User: The target is a bacterial Ig-like domain-containing protein from Cystobacterineae: MRLTLSLMALTTLLVACGEVEVSLSTDATAYRPGDTVQLELRNEGTREVGYNLCDVRLDRREDAGWSHTPHLGENEACLAIQYSLKAGARAHGSLRLPSELAAGEYRVTHDVDTRETDSEGRAVQEPVSSNPFLIEQ

The starting minibinder is: GGKEVWFLNLPPEVKEEARRYFEERGYEVRFRESPRISFLLTPKEVARLSPEELKEARRRRFEEADRELEERERQ

Backbone model:
């Protein structure tokens, strides 16, 4: 019994999954409407995660927080695939800013797939937001 | 070695199409349910296209996905 408990405790520590720790950054801190933002997603944790940097939100800073700004056209869609990002790895993507985008402070957010599943069989996600950046006319 | 592809939120009949396409090309195909809205085809395409046109549209999306996966492998 004590050996079994020790093995379970050791197994729990070994299987006590590493943390999901991700960061997202842009290649500049200022852009003009229509520019393409280069994104870098880094997996700084110890667990593999899922991602697709086509599927991001563009948010504008407002007084009460951040509000969503559409960036894909009506006929644009992301592929329904997910890529794997191993611990310590980096991924690159891009976001074309709308050509008629209001000036202001913005950020990009991606919901990273933790590769865990909730009680309803759905992916558990972890949001990650980029550094803020300015849109100037 | 083996390579994987993960698909999000596909209908059952589309899952079989994706599995056939990518397994033939050496992929291990995985399917996952996600709260995010991800589409192989847009809802407008699904509503407007004939069954034959949908099959061709899905094929084109699979070819696009294969090219994207190959590009990521080279990087």
């Amino acid at each position: 019994m004590r050996l079994t408990l020790s093995l379970m405790a050791l197994t729990t520590l070994l299987v006590a999954c590493g943390e999901v720790e991700v960061s997202l950054s842009t290649d500049a801190t200022a852009y003009r409407p229509g520019d393409t933002v280069q994104l870098e997603l880094r997996n700084e944790g110890t667990r593999e995660v899922g991602y697709n940097l086509c599927d991001v939100r563009l948010d504008r800073r407002e007084d009460a927080g951040w509000s969503h700004t559409p960036h894909l056209g009506e006929n644009e869609a992301c592929l329904a695939i997910q890529y794997s990002l191993k611990a310590g790895a980096r991924a690159h993507g891009s976001l074309r800013l709308p050509s008629e985008l209001a000036a202001g402070e913005y950020r990009v957010t991606h919901d990273v797939d933790t590769r865990e599943t909730d009680s309803e069989g759905r992916a558990v996600q972890e949001p990650v937001s980029s550094n803020p950046f300015l849109i100037e006319q | 070695g083996g390579k994987e592809v993960w698909f999000l939120n596909l209908p059952p009949e589309v899952k079989e199409e994706a599995r056939r396409y990518f397994e033939e090309r050496g992929y291990e195909v995985r399917f996952r349910e996600s709260p995010r809205i991800s589409f192989l085809l847009t809802p407008k395409e699904v509503a407007r296209l004939s069954p034959e046109e949908l099959k061709e549209a899905r094929r084109r999306r699979f070819e696009e996905a294969d090219r994207e996966l190959e590009e990521r492998e080279r990087q």

Model: All structures and binding changes here are computational predictions, unconfirmed by measurement.

User: In the first trial, is Pro35Leu with Arg72Tyr an upgrade?

Model: No, a predicted downgrade. Leu35 trades proline's contacts with the target's Ala123 and Gln125 for Arg122. Tyr72 stays against the target's Tyr83 but hydrogen-bonds to the Ser84 backbone instead of Tyr51. Either replacement could be responsible.

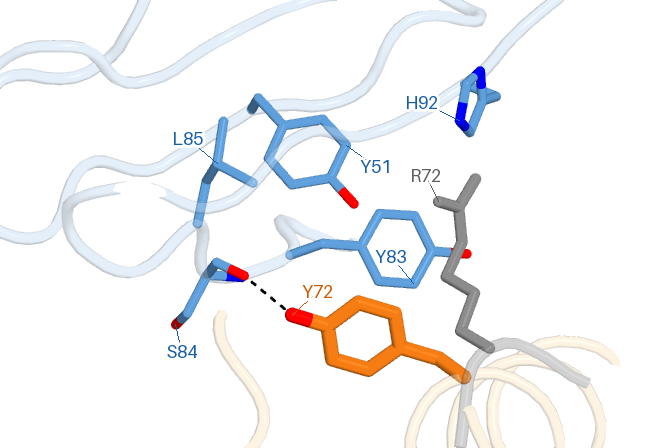
Arg72Tyr near Tyr51, Tyr83 and Ser84, with the old side chain gray, the new orange and target residues blue. Throughout, dashed lines are the polar contacts of just the one model drawn; some don't hold up in repeat predictions, and the text doesn't count them.

User: Would Ser34Gly with Pro35Gln outcompete the baseline for the target?

Model: Plausibly not; the predictions are evenly matched. This binder loop loses serine's hydrogen bond to the target's Gln125, but the Gln35 backbone supplies another, perhaps compensating.

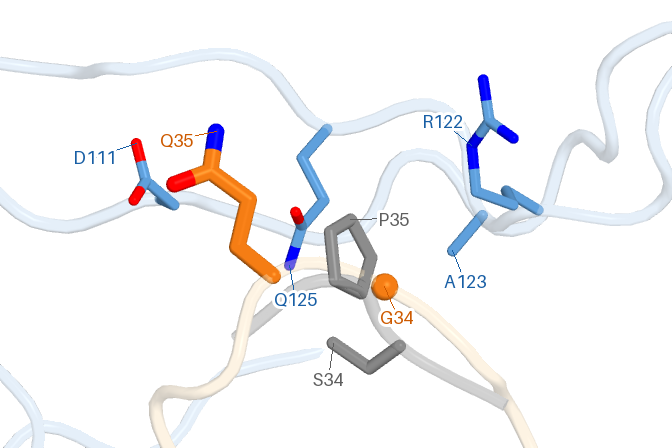
Ser34Gly and Pro35Gln near the target's Ala123 and Gln125.

User: What's the verdict on Leu8Lys with Arg36Lys?

Model: Unfavourable, with weaker predicted binding. Arg36 forms salt bridges with the target's Asp55 and Asp111. Lys36 keeps only Asp111 and sits near the target's positive Arg57, while Lys8 picks up Asp55. Arginine's broader charged tip may span these acids better.

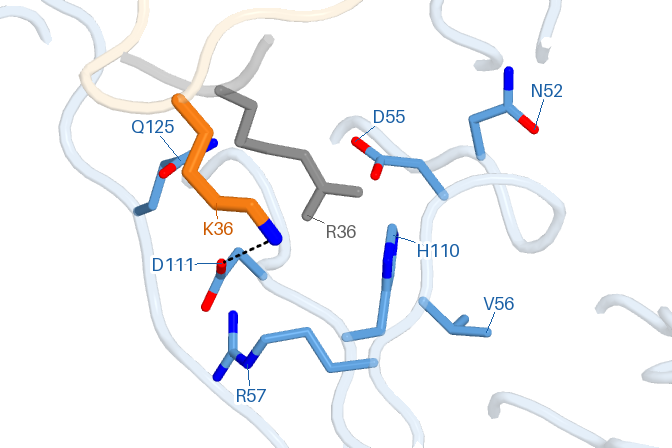
Arg36Lys near the target's Asp55, Arg57 and Asp111.

User: Is Pro35Lys with Leu69His an upgrade?

Model: No, a downgrade in the predictions. Lys35 gives up the target's Ala123 and Gln125 and only grazes Asp118 and Arg122. On the binder's helix, His69 loses leucine's contact with the target's Tyr83. Both losses may matter.

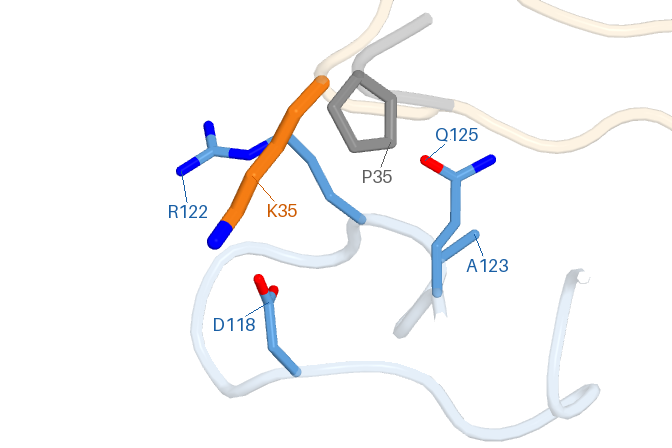
Pro35Lys near the target's Asp118, Arg122, Ala123 and Gln125.

User: Would Leu8Ile with Arg72Tyr beat the baseline?

Model: No, it is predicted to lose. Ile8 retains leucine's contacts with the target's Ala80 and Gln82. Tyr72 again drops the bond to the target's Tyr51, making it a suspect, though the binder's Arg36 also loses its bridge to Asp111.

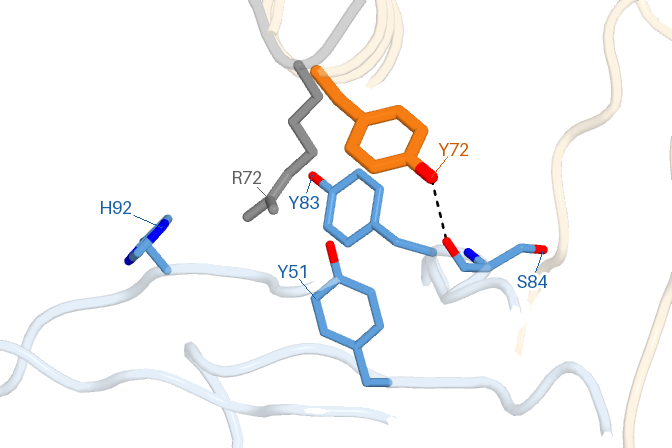
Arg72Tyr near the target's Tyr51, Tyr83 and Ser84.

User: What's the verdict on Arg32Asn with Arg36Glu?

Model: Very unfavourable, with far weaker predicted binding. Arg32 forms a salt bridge with the target's Asp113 and hydrogen bonds with Thr117 and the Glu116 backbone; the shorter Asn32 manages only a hydrogen bond to Asp113. Glu36 pairs with the target's Arg57 but faces Asp55 and Asp111, probably turning attraction into repulsion.

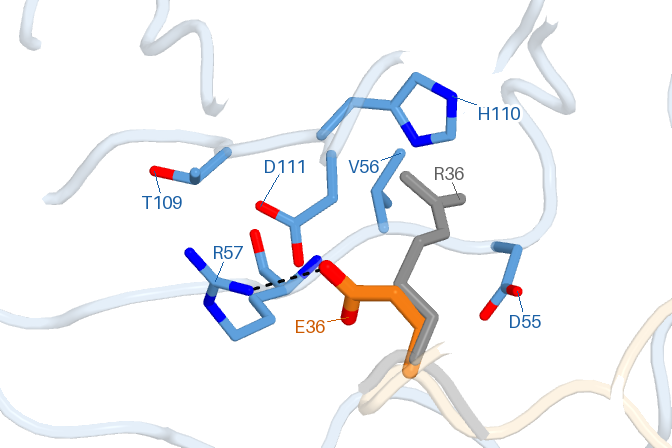
Arg36Glu near the target's Asp55, Arg57 and Asp111, with the old binder laid onto the new pose.

User: Is Ala65Val an upgrade?

Model: Yes, a predicted upgrade, and it becomes the baseline. From the binder's helix, alanine reaches only the target's Ile81, while valine also reaches Leu79. The larger side chain probably covers this hydrophobic patch better.

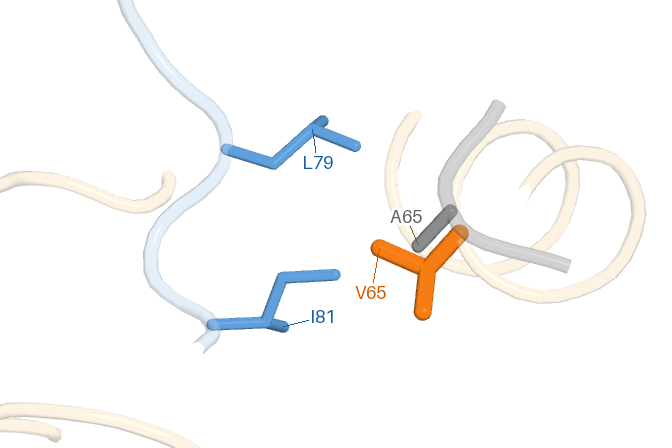
Ala65Val beside the target's Leu79 and Ile81.

User: Would Leu8Lys with Arg72Lys outcompete that baseline?

Model: No, it would plausibly lose, going by the predictions. Lys72 preserves the contacts with the target's Tyr51 and Tyr83. Lys8 gains a salt bridge to the target's Asp55 but gives up leucine's packing against Ala80, Ile81 and Gln82, possibly a poor exchange.

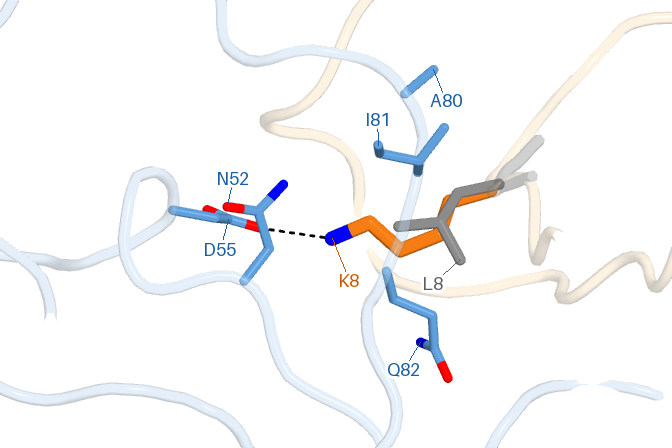
Leu8Lys near the target's Asp55, Ala80, Ile81 and Gln82.

User: What's the verdict on Arg32Gln with Val65Arg?

Model: Strongly unfavourable as predicted, and the binder cannot be placed reliably, so its new contacts are unknown. Removing the charge facing the target's Asp113 and putting one where valine met Leu79 and Ile81 could both hurt.

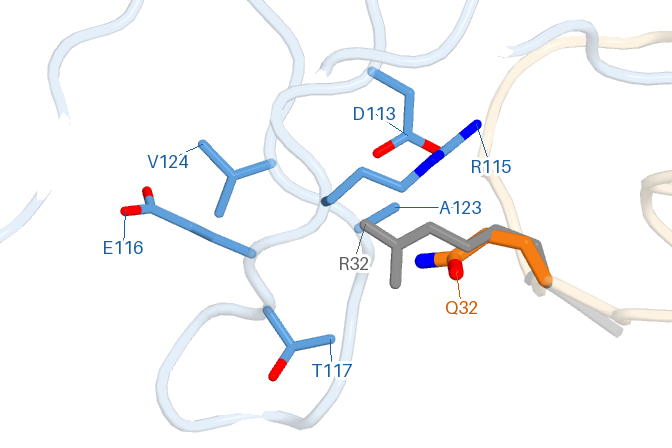
Arg32Gln near the target's Asp113, Glu116 and Thr117.

User: Is Glu33Arg with Ser38Met an upgrade?

Model: Yes, the predictions improve, and both carry forward. Arg33 keeps the backbone pairing with the target's Ala123, adds a hydrogen bond to the Glu120 backbone, and lies along Gly121 and Arg122 despite the latter's like charge. Met38 rests against the target's Asp55 and Ala80, where serine merely brushed Ala80. Either longer side chain may help.

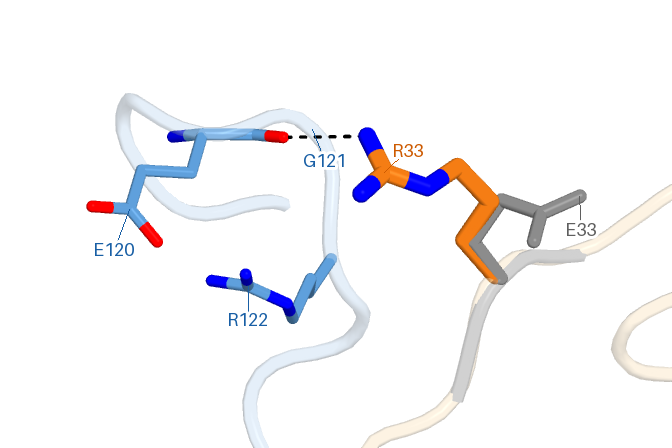
Glu33Arg beside the target's Glu120, Gly121 and Arg122.

User: Would Met38Phe with Arg72His outcompete the baseline?

Model: Yes, it is predicted to, and both join the baseline. Phe38 still meets the target's Asp55 and Ala80, and His72 still engages Tyr51 and Tyr83. Rigid rings may fit better, but the unchanged contacts don't explain the gain.

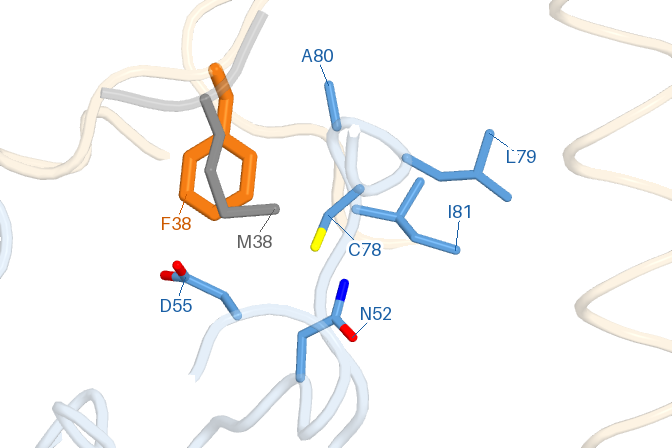
Met38Phe near the target's Asn52, Asp55 and Ala80.

User: What's the verdict on Glu4Lys with Leu69Asn?

Model: Unfavourable: predicted binding weakens. Lys4 loses glutamate's hydrogen bond to the target's Ser84, and removing a like charge near Glu48 apparently doesn't compensate. The polar Asn69 also largely loses leucine's contact with the target's Tyr83.

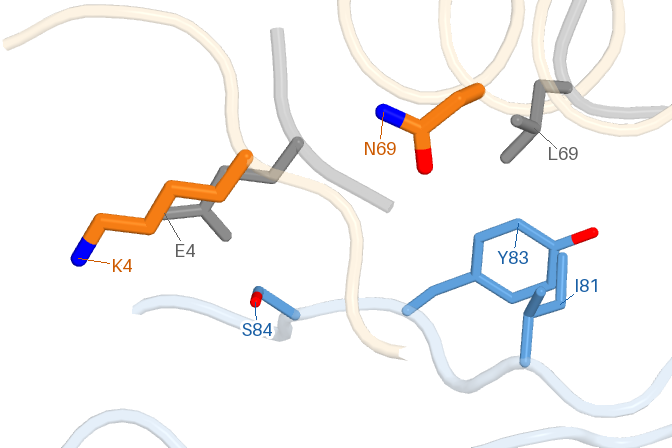
Glu4Lys and Leu69Asn near the target's Tyr83 and Ser84.

User: Is Val65Ile an upgrade?

Model: No, more of a predicted sidegrade, so valine stays. Both touch the target's Leu79 and Ile81, suggesting that valine is already large enough.

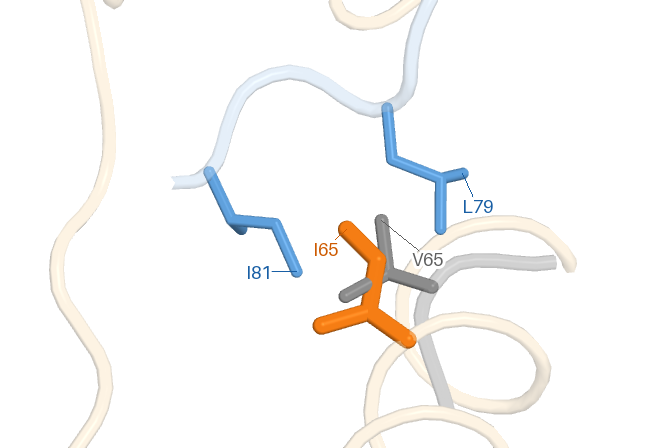
Val65Ile beside the target's Leu79 and Ile81.

User: Would Leu8Phe with His72Leu outcompete the baseline?

Model: No, it is predicted to lose badly. Phe8 keeps the backbone bond to the target's Ala80 but no longer nestles against that residue. Leu72 touches the target's Tyr83 yet cannot hydrogen-bond to Tyr51. The binder's Trp6 also loses its bond to Ser84.

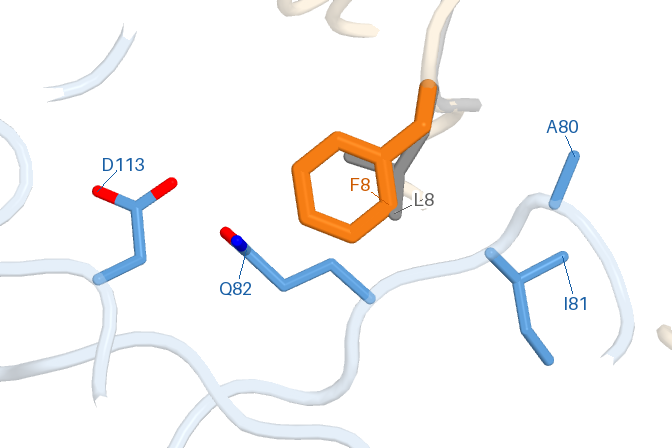
Leu8Phe near the target's Ala80, Ile81 and Gln82.

User: What's the verdict on Leu8Phe with Glu68Lys?

Model: Very unfavourable, with much weaker modelled binding. Lys68 stays against the target's Leu79 but loses glutamate's hydrogen bond to Tyr83. Phe8 keeps leucine's contacts, yet the binder's Trp6 again loses the target's Ser84. The shared phenylalanine may be too bulky, though it is never tested alone.

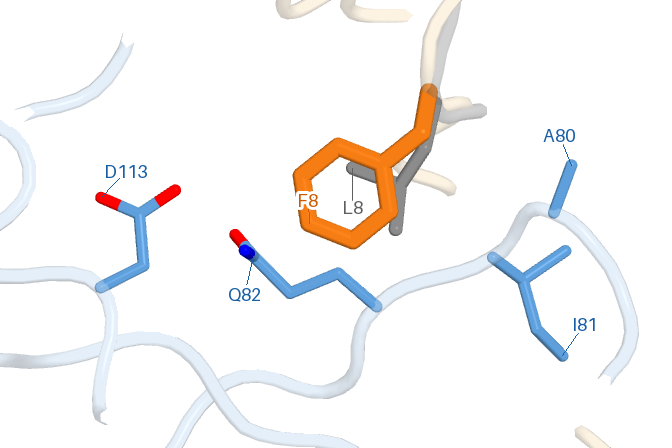
Leu8Phe beside the target's Ala80, Ile81 and Gln82.

User: Is Arg32His with Glu64Leu an upgrade?

Model: No, a large predicted downgrade. Leu64 touches the target's Leu79, as glutamate did. His32 keeps only a hydrogen bond where the salt bridge to the target's Asp113 was, and misses Glu116 and Thr117, so losing arginine is the likelier cause.

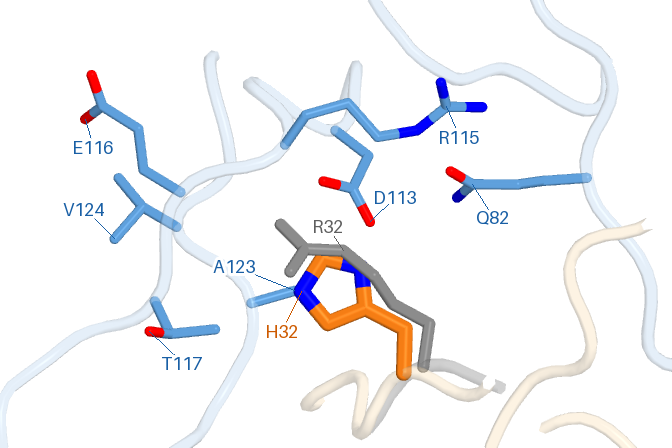
Arg32His near the target's Asp113, Glu116 and Thr117.

User: Would Ile37Pro with Asp66Tyr beat the baseline?

Model: Yes, plausibly, according to the predictions, and both carry forward. Neither position steadily contacts the target, before or after. The binder's Phe38 now also reaches the target's Asn52 and Cys78, so proline may shape the loop favourably, but the cause is uncertain.

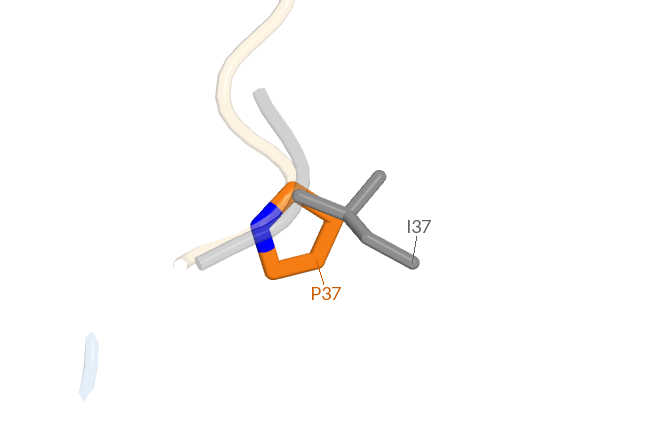
Ile37Pro, with no target residue close enough to be drawn.

User: What's the verdict on Leu8Met with Ser34Arg?

Model: Neutral. Predicted binding is about the same, so the baseline stays. Met8 reproduces leucine's contacts. Unlike serine, Arg34 forms a salt bridge with the target's Asp55 and leans on Gln125, but the binder's Pro35 loses Gln125, perhaps offsetting this.

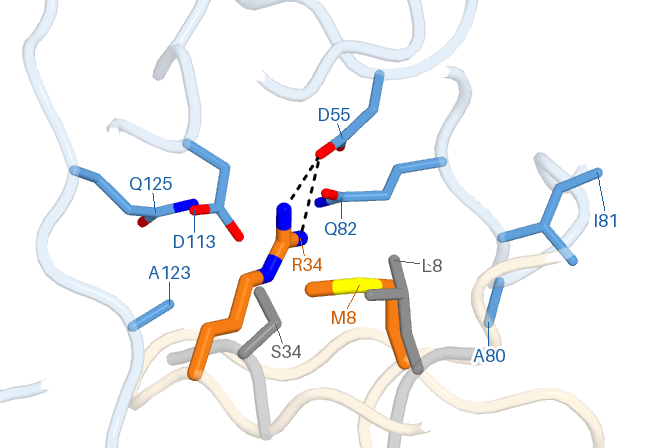
Leu8Met and Ser34Arg near the target's Asp55, Ala80 and Gln125.

User: Which design comes out best overall?

Model: The one carrying Glu33Arg, Ile37Pro, Ser38Phe, Ala65Val, Asp66Tyr and Arg72His, confidently placed and predicted to bind far better than the start: GGKEVWFLNLPPEVKEEARRYFEERGYEVRFRRSPRPFFLLTPKEVARLSPEELKEARRRRFEEVYRELEEHERQ

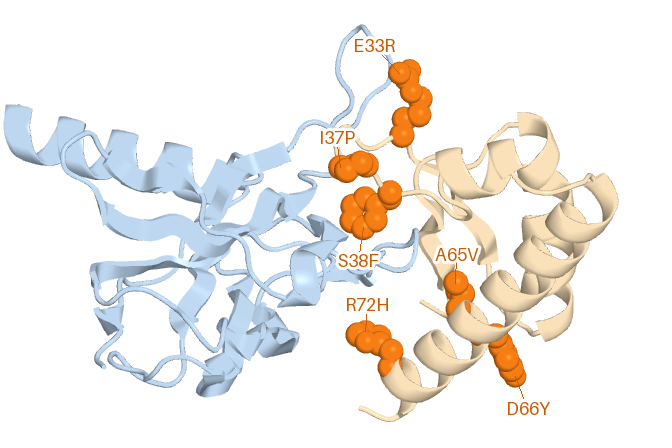
The final complex, with the target pale blue, the binder pale orange and changed side chains as orange spheres.

User: What does this target want from a binder?

Model: The predictions favor a strand that pairs, through binder Trp6 and Leu8, with the target's backbone at Gln82 and Ala80, with leucine or perhaps methionine at position 8. They favor binder Arg32 facing the target's Asp113, Arg36 spanning Asp55 and Asp111, Arg33 along the target's loop at Glu120, and a large hydrophobic side chain at 38 over Ala80.

On the binder's helix, they favor valine or isoleucine at 65 against the target's Leu79 and Ile81, with Glu68 and His72 beside Tyr83, although the final model lacks histidine's bond to Tyr51.

They disfavor replacing Arg32 or Arg36, putting lysine or phenylalanine at binder position 8, and putting tyrosine or leucine at 72. Those lessons come from paired replacements, so each is an inference; only Ala65Val has an isolated predicted benefit.